Biochemist: The target is a DUF6894 domain-containing protein from Hyphomicrobiales: MPRYFLHIRDRDGFTEDAEGAEFEGLAQAVAAAIVGARDILAEQIEEGRPLDGDRIEICDEGGALVETVRFADIVEIKPSFRRY

The starting antibody Fv, numbered sequentially along each chain, is: VH: QVQLLESGGKLVKPGGSLRLSCAASGFTFDDYSMIWIRQAPGKGLEWISYISSDDDKTIYADSLMGRFTISRDNAKNSLYLQMNSLRTEDTAVYYCARDYYLSYGGRLTAFGFDHWGQGTLVTVSS VL: DIVMTQSPLSLPVTPGEPASISCRSSQSNRKKRFYTLLEWYLQKPGQSPQLLIYLTLDRASGVPDRFSGSGSGTDFTLKISRVEAEDAGVYYCMQLFDMKYTFGGGTKVEIK

The predicted pose of the binder on its target:
Amino acid sequence: MPRYFLHIRDRDGFTEDAEGAEFEGLAQAVAAAIVGARDILAEQIEEGRPLDGDRIEICDEGGALVETVRFADIVEIKPSFRRY
Amino acid sequence: QVQLLESGGKLVKPGGSLRLSCAASGFTFDDYSMIWIRQAPGKGLEWISYISSDDDKTIYADSLMGRFTISRDNAKNSLYLQMNSLRTEDTAVYYCARDYYLSYGGRLTAFGFDHWGQGTLVTVSS
Amino acid sequence: DIVMTQSPLSLPVTPGEPASISCRSSQSNRKKRFYTLLEWYLQKPGQSPQLLIYLTLDRASGVPDRFSGSGSGTDFTLKISRVEAEDAGVYYCMQLFDMKYTFGGGTKVEIK
Repeated sequence: MPRYFLHIRDRDGFTEDAEGAEFEGLAQAVAAAIVGARDILAEQIEEGRPLDGDRIEICDEGGALVETVRFADIVEIKPSFRRY
Repeated sequence: QVQLLESGGKLVKPGGSLRLSCAASGFTFDDYSMIWIRQAPGKGLEWISYISSDDDKTIYADSLMGRFTISRDNAKNSLYLQMNSLRTEDTAVYYCARDYYLSYGGRLTAFGFDHWGQGTLVTVSS
Repeated sequence: DIVMTQSPLSLPVTPGEPASISCRSSQSNRKKRFYTLLEWYLQKPGQSPQLLIYLTLDRASGVPDRFSGSGSGTDFTLKISRVEAEDAGVYYCMQLFDMKYTFGGGTKVEIK
């Protein structure tokens, strides 16, 4: 199972995810990043902090950036069933 | 329209073997990861095994101690569970389930077991 | 290894009243708690389980809005704002982390 590292980046710095976790694939790592971003956003709203480019950067075992989950995009995510 | 139907559950003696099947219809089977979950009579749900759609990667609950093998035949839209060295504690209803994908921000993500079969009863009598 | 502890084990509820079910993960690593996938399932009497909530708070298709999920880290809650007779059954939380699927022990909701 591939291992991904979910780093937190904001204008004040970089919080490394040194351990990472195993995921089925990138899609599952993105789901985990969405949950993590929601938790951080909830804390930031309570403290009155603005959303200022904060994001979770998903890296593979080689250190390559493979995906970015921007906190600003989280408010636009809605679960949906496809209806045609 | 999505349907999962387990079969093969029956009474077996301890130490015996049994193969369960799960027939899938109403969706593109080879796009989905598949799961076995069991429930002993009067007890809770227990995850058994996982199989990926893409790489045939498999994961098992540690409690199985290598006695079970998950497999799939994408040409037949079928999922299997081979159970060996059966014990009385393996008595349960066995469910198959598929892993669900949703689009978040234009990306596919994997979530939850959105469809389950009706289950098949395996009884291991001492 | 992770243990998911549900509370209460049994919950008798009067129709029309609210219900609240707790689920706690034994996971100790604080960073790993932010990457946990948490779901809720309902098994009605004589039926297969059905997905209610995924990603801690998102309702599955067809699930009424009286169901809501909340929580973060290790502590999660499922709330039913006004219990109906059809809500009777056993509720399970499930955590997925590091490719390990762990169900809670279940909470039996009974209509009085």

Structural biologist: All the structures and binding outcomes here are computed predictions, not measurements.

Biochemist: The first trial is light-chain Asn29Val, in CDR-L1, where the asparagine grazes target Glu19. What happens?

Structural biologist: It outperforms the starting design in silico and becomes the reference, our running best. Valine makes no steady contact. Light-chain Tyr35 gains packing on target Phe23, while light-chain Lys32 loses its salt bridge to Glu19, so the benefit may come indirectly, through the loop's positioning.

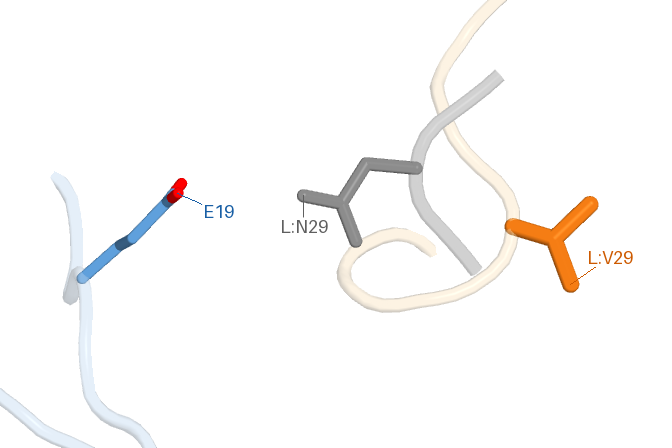
Light-chain Asn29Val near target Glu19, with the old side chain gray, the new one orange and target residues blue. Here and below, any dashes link polar atoms that lie close in one sampled model; a bond that most other predictions lack is treated as absent in the text.

Biochemist: What about heavy-chain Arg107Tyr, in CDR-H3? The arginine has no steady partner in the reference.

Structural biologist: It underperforms in silico. Tyrosine packs on target Val30, Glu67, Val69 and Asp73 and adds hydrogen bonds, but heavy-chain Phe111 leaves target Ala31, and light-chain Tyr35 leaves target Phe23. Those losses may outweigh the gains.

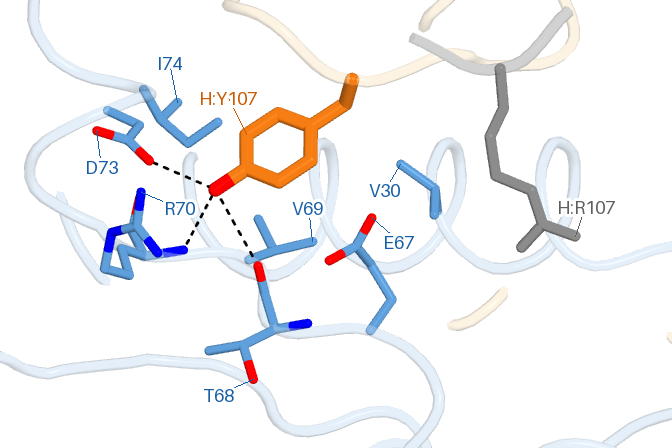
Heavy-chain Arg107Tyr with target Val30, Glu67, Val69 and Asp73.

Biochemist: And light-chain Leu96Asn? This CDR-L3 leucine only brushes target Gln28.

Structural biologist: The variant underperforms by a wide margin in silico, with no reliable placement on the target. So slight a contact hardly explains that; perhaps the hydrophobic leucine supports the surrounding loops.

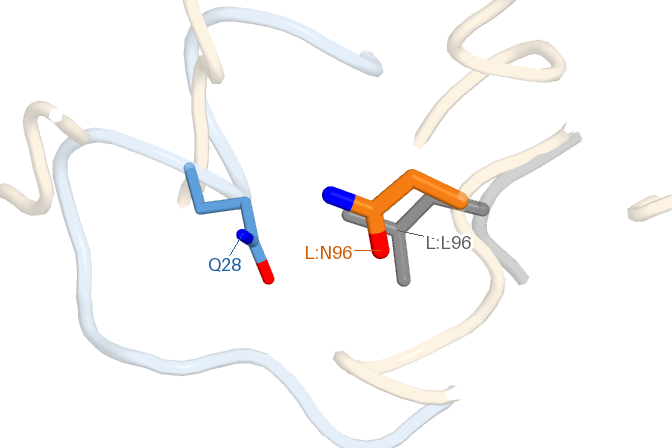
Light-chain Leu96Asn overlaid on the reference pose, near target Gln28.

Biochemist: Suppose we combine heavy-chain Arg107Tyr + light-chain Leu96Asn, replacing the unpartnered arginine and the leucine beside target Gln28?

Structural biologist: In silico, the pair greatly underperforms. No convincing complex emerges, as with Leu96Asn alone, so the tyrosine offers no rescue.

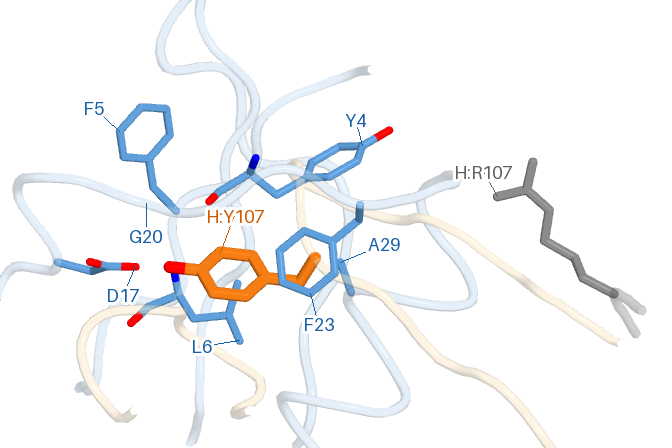
Heavy-chain Arg107Tyr in the double variant, overlaid on the reference pose, with target Leu6, Asp17 and Phe23.

Biochemist: Heavy-chain Phe111, in CDR-H3, rests against Gln28 and Ala31 on a target helix. How does Phe111Gly fare?

Structural biologist: It underperforms in silico. Glycine has no steady contact, the binder shifts, and light-chain Leu37 also loses target Gln28. New contacts form with target Ala27 and Asp39, but apparently cannot replace the ring's packing.

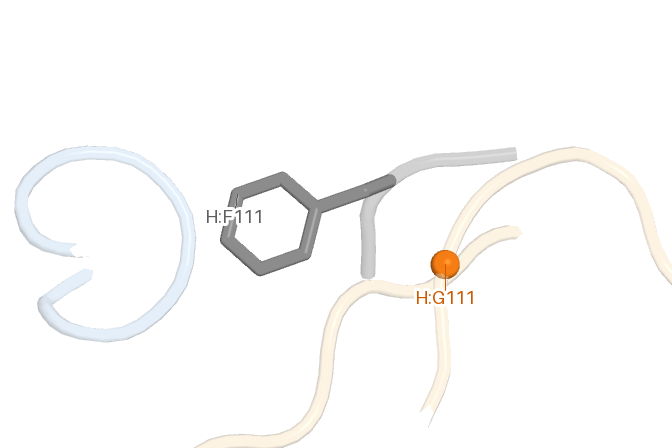
Close-up of heavy-chain Phe111Gly.

Biochemist: Heavy-chain Tyr104 lies against target Ile34. What does Tyr104Trp do?

Structural biologist: This edit underperforms the reference in silico. Tryptophan keeps Ile34 and also reaches target Ile77 and Pro79. The contacts leave the result unexplained, but a larger hydrophobic footprint is no guarantee of improvement.

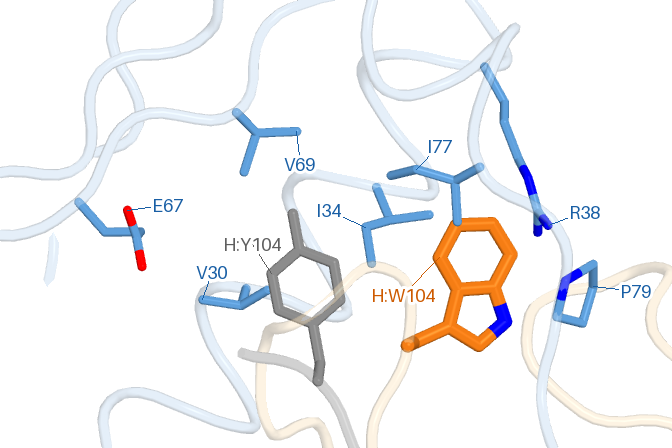
Heavy-chain Tyr104Trp with target Ile34, Ile77 and Pro79.

Biochemist: Take heavy-chain Ser33Phe + Tyr100Thr. The CDR-H1 serine hydrogen-bonds to target Glu24, while the tyrosine has no lasting contact.

Structural biologist: Together they underperform severely in silico, and the binder finds no dependable position. Phenylalanine cannot supply that hydrogen bond and might crowd the glutamate, but neither edit is isolated.

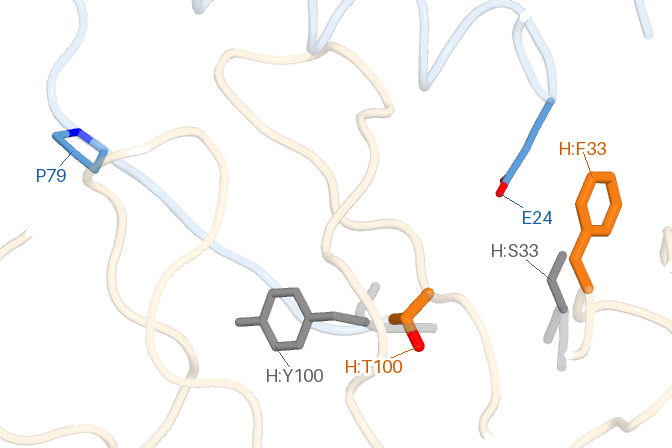
Heavy-chain Ser33Phe + Tyr100Thr with target Glu24 and Pro79.

Biochemist: How about light-chain Arg59Lys + Leu96Gln? The arginine makes no steady contact, and the leucine skims target Gln28.

Structural biologist: That combination greatly underperforms in silico, leaving the binding geometry uncertain. It fits the idea that position 96 dislikes polar amides, although Arg59Lys could contribute.

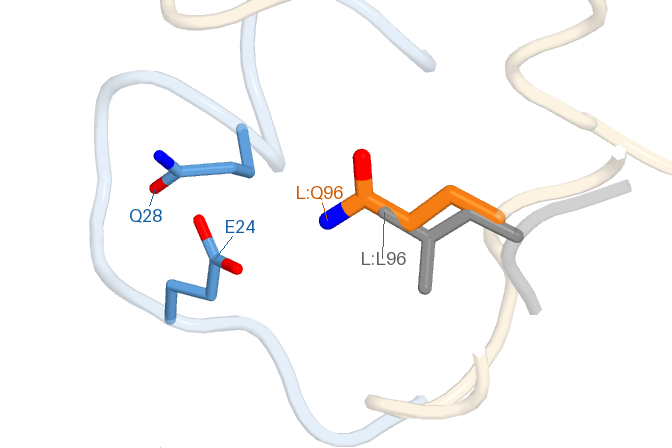
Light-chain Leu96Gln with target Glu24 and Gln28.

Biochemist: In CDR-L2, light-chain Leu57 just reaches target Arg38. What comes of Leu57Phe?

Structural biologist: In silico, it underperforms. The ring only grazes Arg38 too, while the binder moves and light-chain Tyr35 loses target Phe23. The added bulk seems to disturb the fit without adding packing.

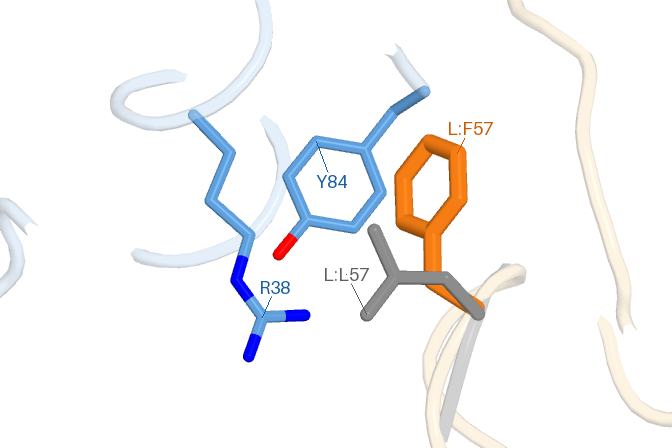
Light-chain Leu57Phe with target Arg38 and Tyr84.

Biochemist: And heavy-chain Gly106Arg, at a CDR-H3 position with no steady target contact?

Structural biologist: It underperforms heavily in silico. Arginine forms a salt bridge with target Glu67, but the binder shifts and light-chain Tyr35 again loses target Phe23. The loop may need glycine's small size or backbone freedom.

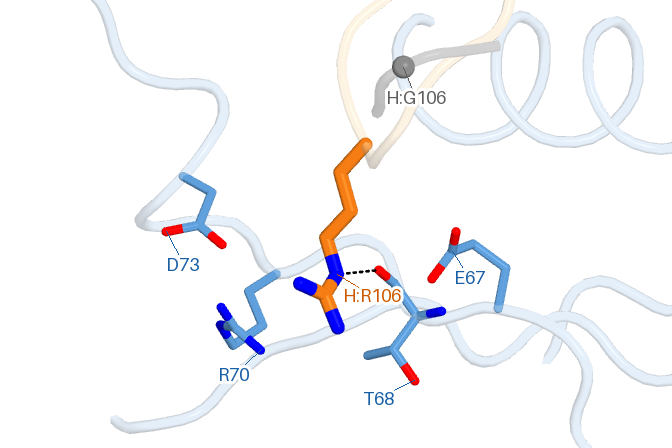
Heavy-chain Gly106Arg with target Glu67, Thr68, Arg70 and Asp73.

Biochemist: Light-chain Tyr35 packs on target Leu6, Asp17 and Phe23, and hydrogen-bonds to Asp17. How does Tyr35Arg compare?

Structural biologist: It underperforms by a large margin in silico, yielding no trustworthy complex. Arginine could in principle pair with the aspartate, but this partly hydrophobic patch probably needs the aromatic ring.

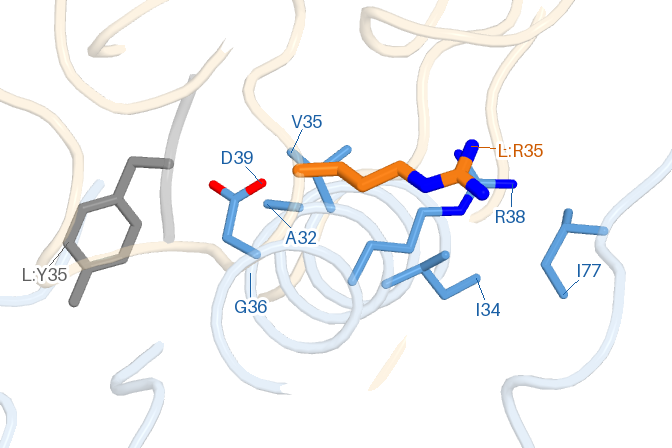
Light-chain Tyr35Arg overlaid on the reference pose, with target Ala32, Val35, Gly36 and Asp39.

Biochemist: What of heavy-chain Arg107Phe, where the arginine still lacks a stable contact?

Structural biologist: Phenylalanine underperforms in silico and finds no steady partner either. Since both aromatic replacements fall short, arginine's charge may suit the acidic surroundings of target Glu67, though the contacts don't establish that.

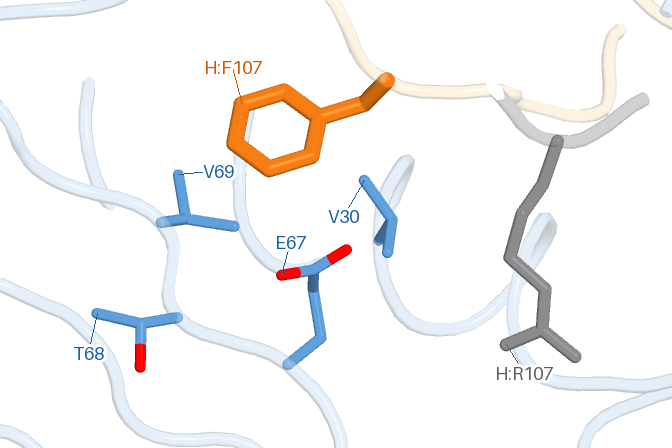
Heavy-chain Arg107Phe with target Val30, Glu67, Thr68 and Val69.

Biochemist: Light-chain Leu55, in CDR-L2, packs on target Val35, and its backbone hydrogen-bonds to target Arg38. What happens with Leu55Met?

Structural biologist: It outperforms in silico and becomes the reference. Methionine keeps both contacts and adds target Ala31 and Ile34; its flexible, unbranched side chain probably fits this hydrophobic helix face better. As the binder shifts, heavy-chain Tyr101 reaches target Ala27, and light-chain Tyr35 hydrogen-bonds to target Leu6's backbone.

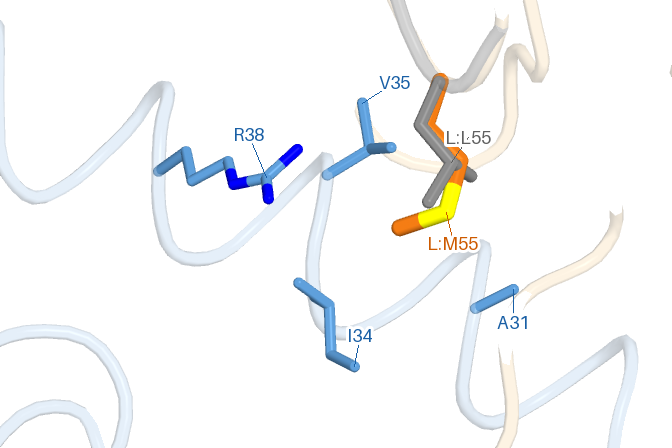
Light-chain Leu55Met with target Ala31, Ile34, Val35 and Arg38.

Biochemist: So light-chain Tyr35 now has that bond, alongside its contacts with target Leu6, Asp17 and Phe23. What about Tyr35Asn?

Structural biologist: The variant drastically underperforms in silico and has no credible placement. Asparagine can hydrogen-bond but, like arginine, lacks the ring, which again suggests that aromatic packing matters here.

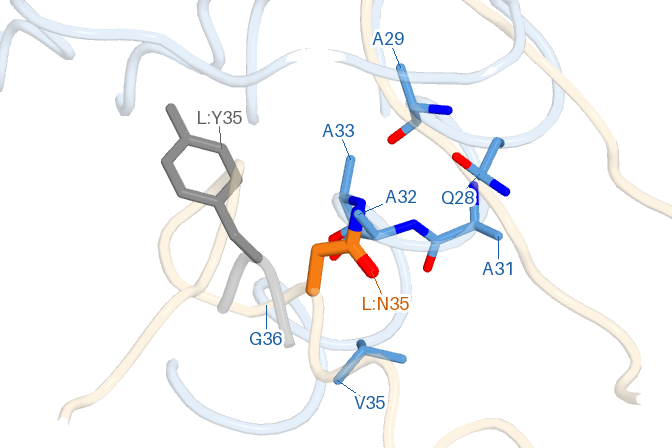
Light-chain Tyr35Asn overlaid on the reference pose, with target Gln28, Ala31, Ala32 and Val35.

Biochemist: Consider heavy-chain Asp99Lys + Thr109Val, both in CDR-H3. The aspartate sits near the like charge of target Glu24, and the threonine has no steady contact.

Structural biologist: The pair outperforms in silico, giving a new reference. Lysine forms a salt bridge with Glu24, and valine packs on target Val30 and Ala31. The binder shifts: heavy-chain Ala110 replaces Tyr101 against target Ala27 and makes a backbone hydrogen bond there, while heavy-chain Tyr104 hydrogen-bonds to target Arg38. Relieved repulsion and added hydrophobic packing could both help, but their contributions can't be separated.

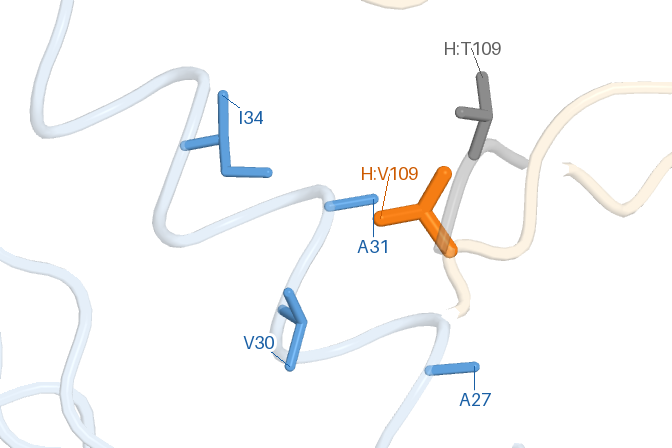
Heavy-chain Thr109Val with target Ala27, Val30, Ala31 and Ile34.

Biochemist: What does light-chain Met55Leu do in this setting? Methionine touches target Ala31, Ile34 and Val35, with its backbone bonded to Arg38.

Structural biologist: The reversal underperforms in silico. Leucine keeps the other contacts but misses Ile34, and light-chain Met99 loses a backbone hydrogen bond to target Glu22. This supports the idea that methionine's reach matters.

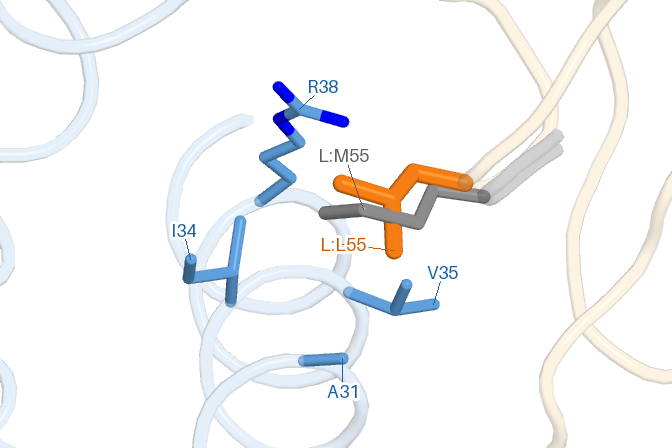
Light-chain Met55Leu with target Ala31, Ile34, Val35 and Arg38.

Biochemist: Heavy-chain Tyr101 now hydrogen-bonds to target Glu24. And Tyr101His?

Structural biologist: Histidine underperforms in silico. It merely brushes target Glu24 and Tyr84, probably being too short to keep the bond. Light-chain Arg33 gains a salt bridge to target Glu43, and light-chain Phe34 packs on target Leu6, apparently without compensating.

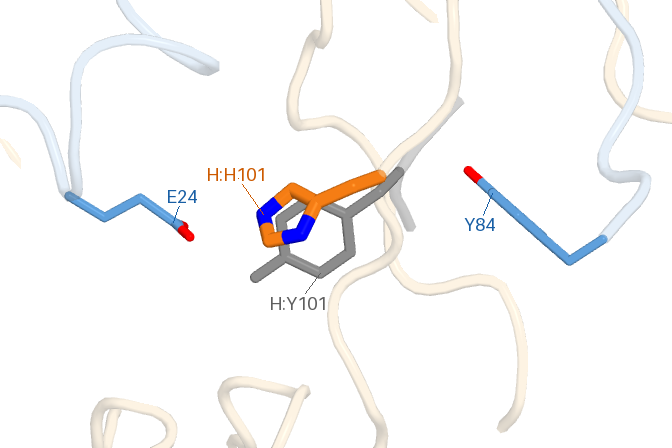
Heavy-chain Tyr101His with target Glu24 and Tyr84.

Biochemist: Which design is best overall?

Structural biologist: The one carrying light-chain Asn29Val + Leu55Met and heavy-chain Asp99Lys + Thr109Val. It far outperforms the start in silico, although confidence in its predicted interface is only moderate. Its sequence is: VH: QVQLLESGGKLVKPGGSLRLSCAASGFTFDDYSMIWIRQAPGKGLEWISYISSDDDKTIYADSLMGRFTISRDNAKNSLYLQMNSLRTEDTAVYYCARKYYLSYGGRLVAFGFDHWGQGTLVTVSS VL: DIVMTQSPLSLPVTPGEPASISCRSSQSVRKKRFYTLLEWYLQKPGQSPQLLIYMTLDRASGVPDRFSGSGSGTDFTLKISRVEAEDAGVYYCMQLFDMKYTFGGGTKVEIK

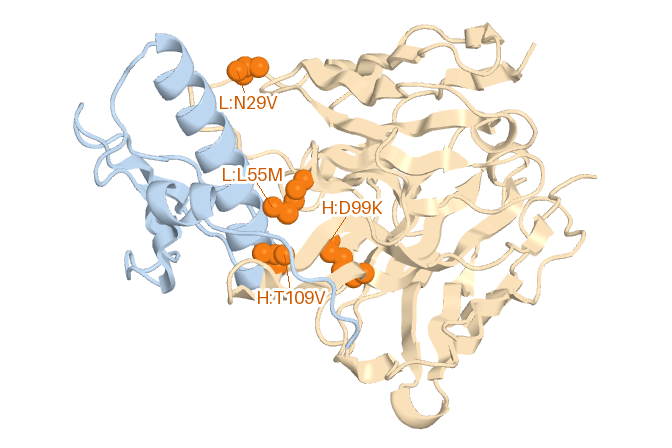
The final complex, with the target pale blue, the binder pale orange and side chains that differ from the start as orange spheres.

Biochemist: What does this target want from a binder?

Structural biologist: The predictions favor hydrophobic packing along the target helix from Ala27 to Val35, supplied by methionine at light-chain 55, leucine at light-chain 37 and small nonpolar residues at heavy-chain 109 and 110. They also favor tyrosine at light-chain 35 and heavy-chain 104, and leucine at light-chain 96.

Around that core, they favor complementary polar groups. Target Glu24 takes heavy-chain Lys99, with hydrogen bonds from heavy-chain Tyr50 and Tyr101. In the final model, heavy-chain Arg107 pairs with target Glu67, and light-chain Asp58 and Asp98 pair with target Arg38 and Arg3, respectively. Light-chain Met99 covers target Met1 and Glu22 through Glu24.

The predictions argue against polar amides at light-chain 96, removing the rings at light-chain 35 or heavy-chain 111, shortening heavy-chain 101, and aromatics at heavy-chain 107. They also disfavor added bulk at light-chain 57 or heavy-chain 104 and 106, even where it brings new contacts.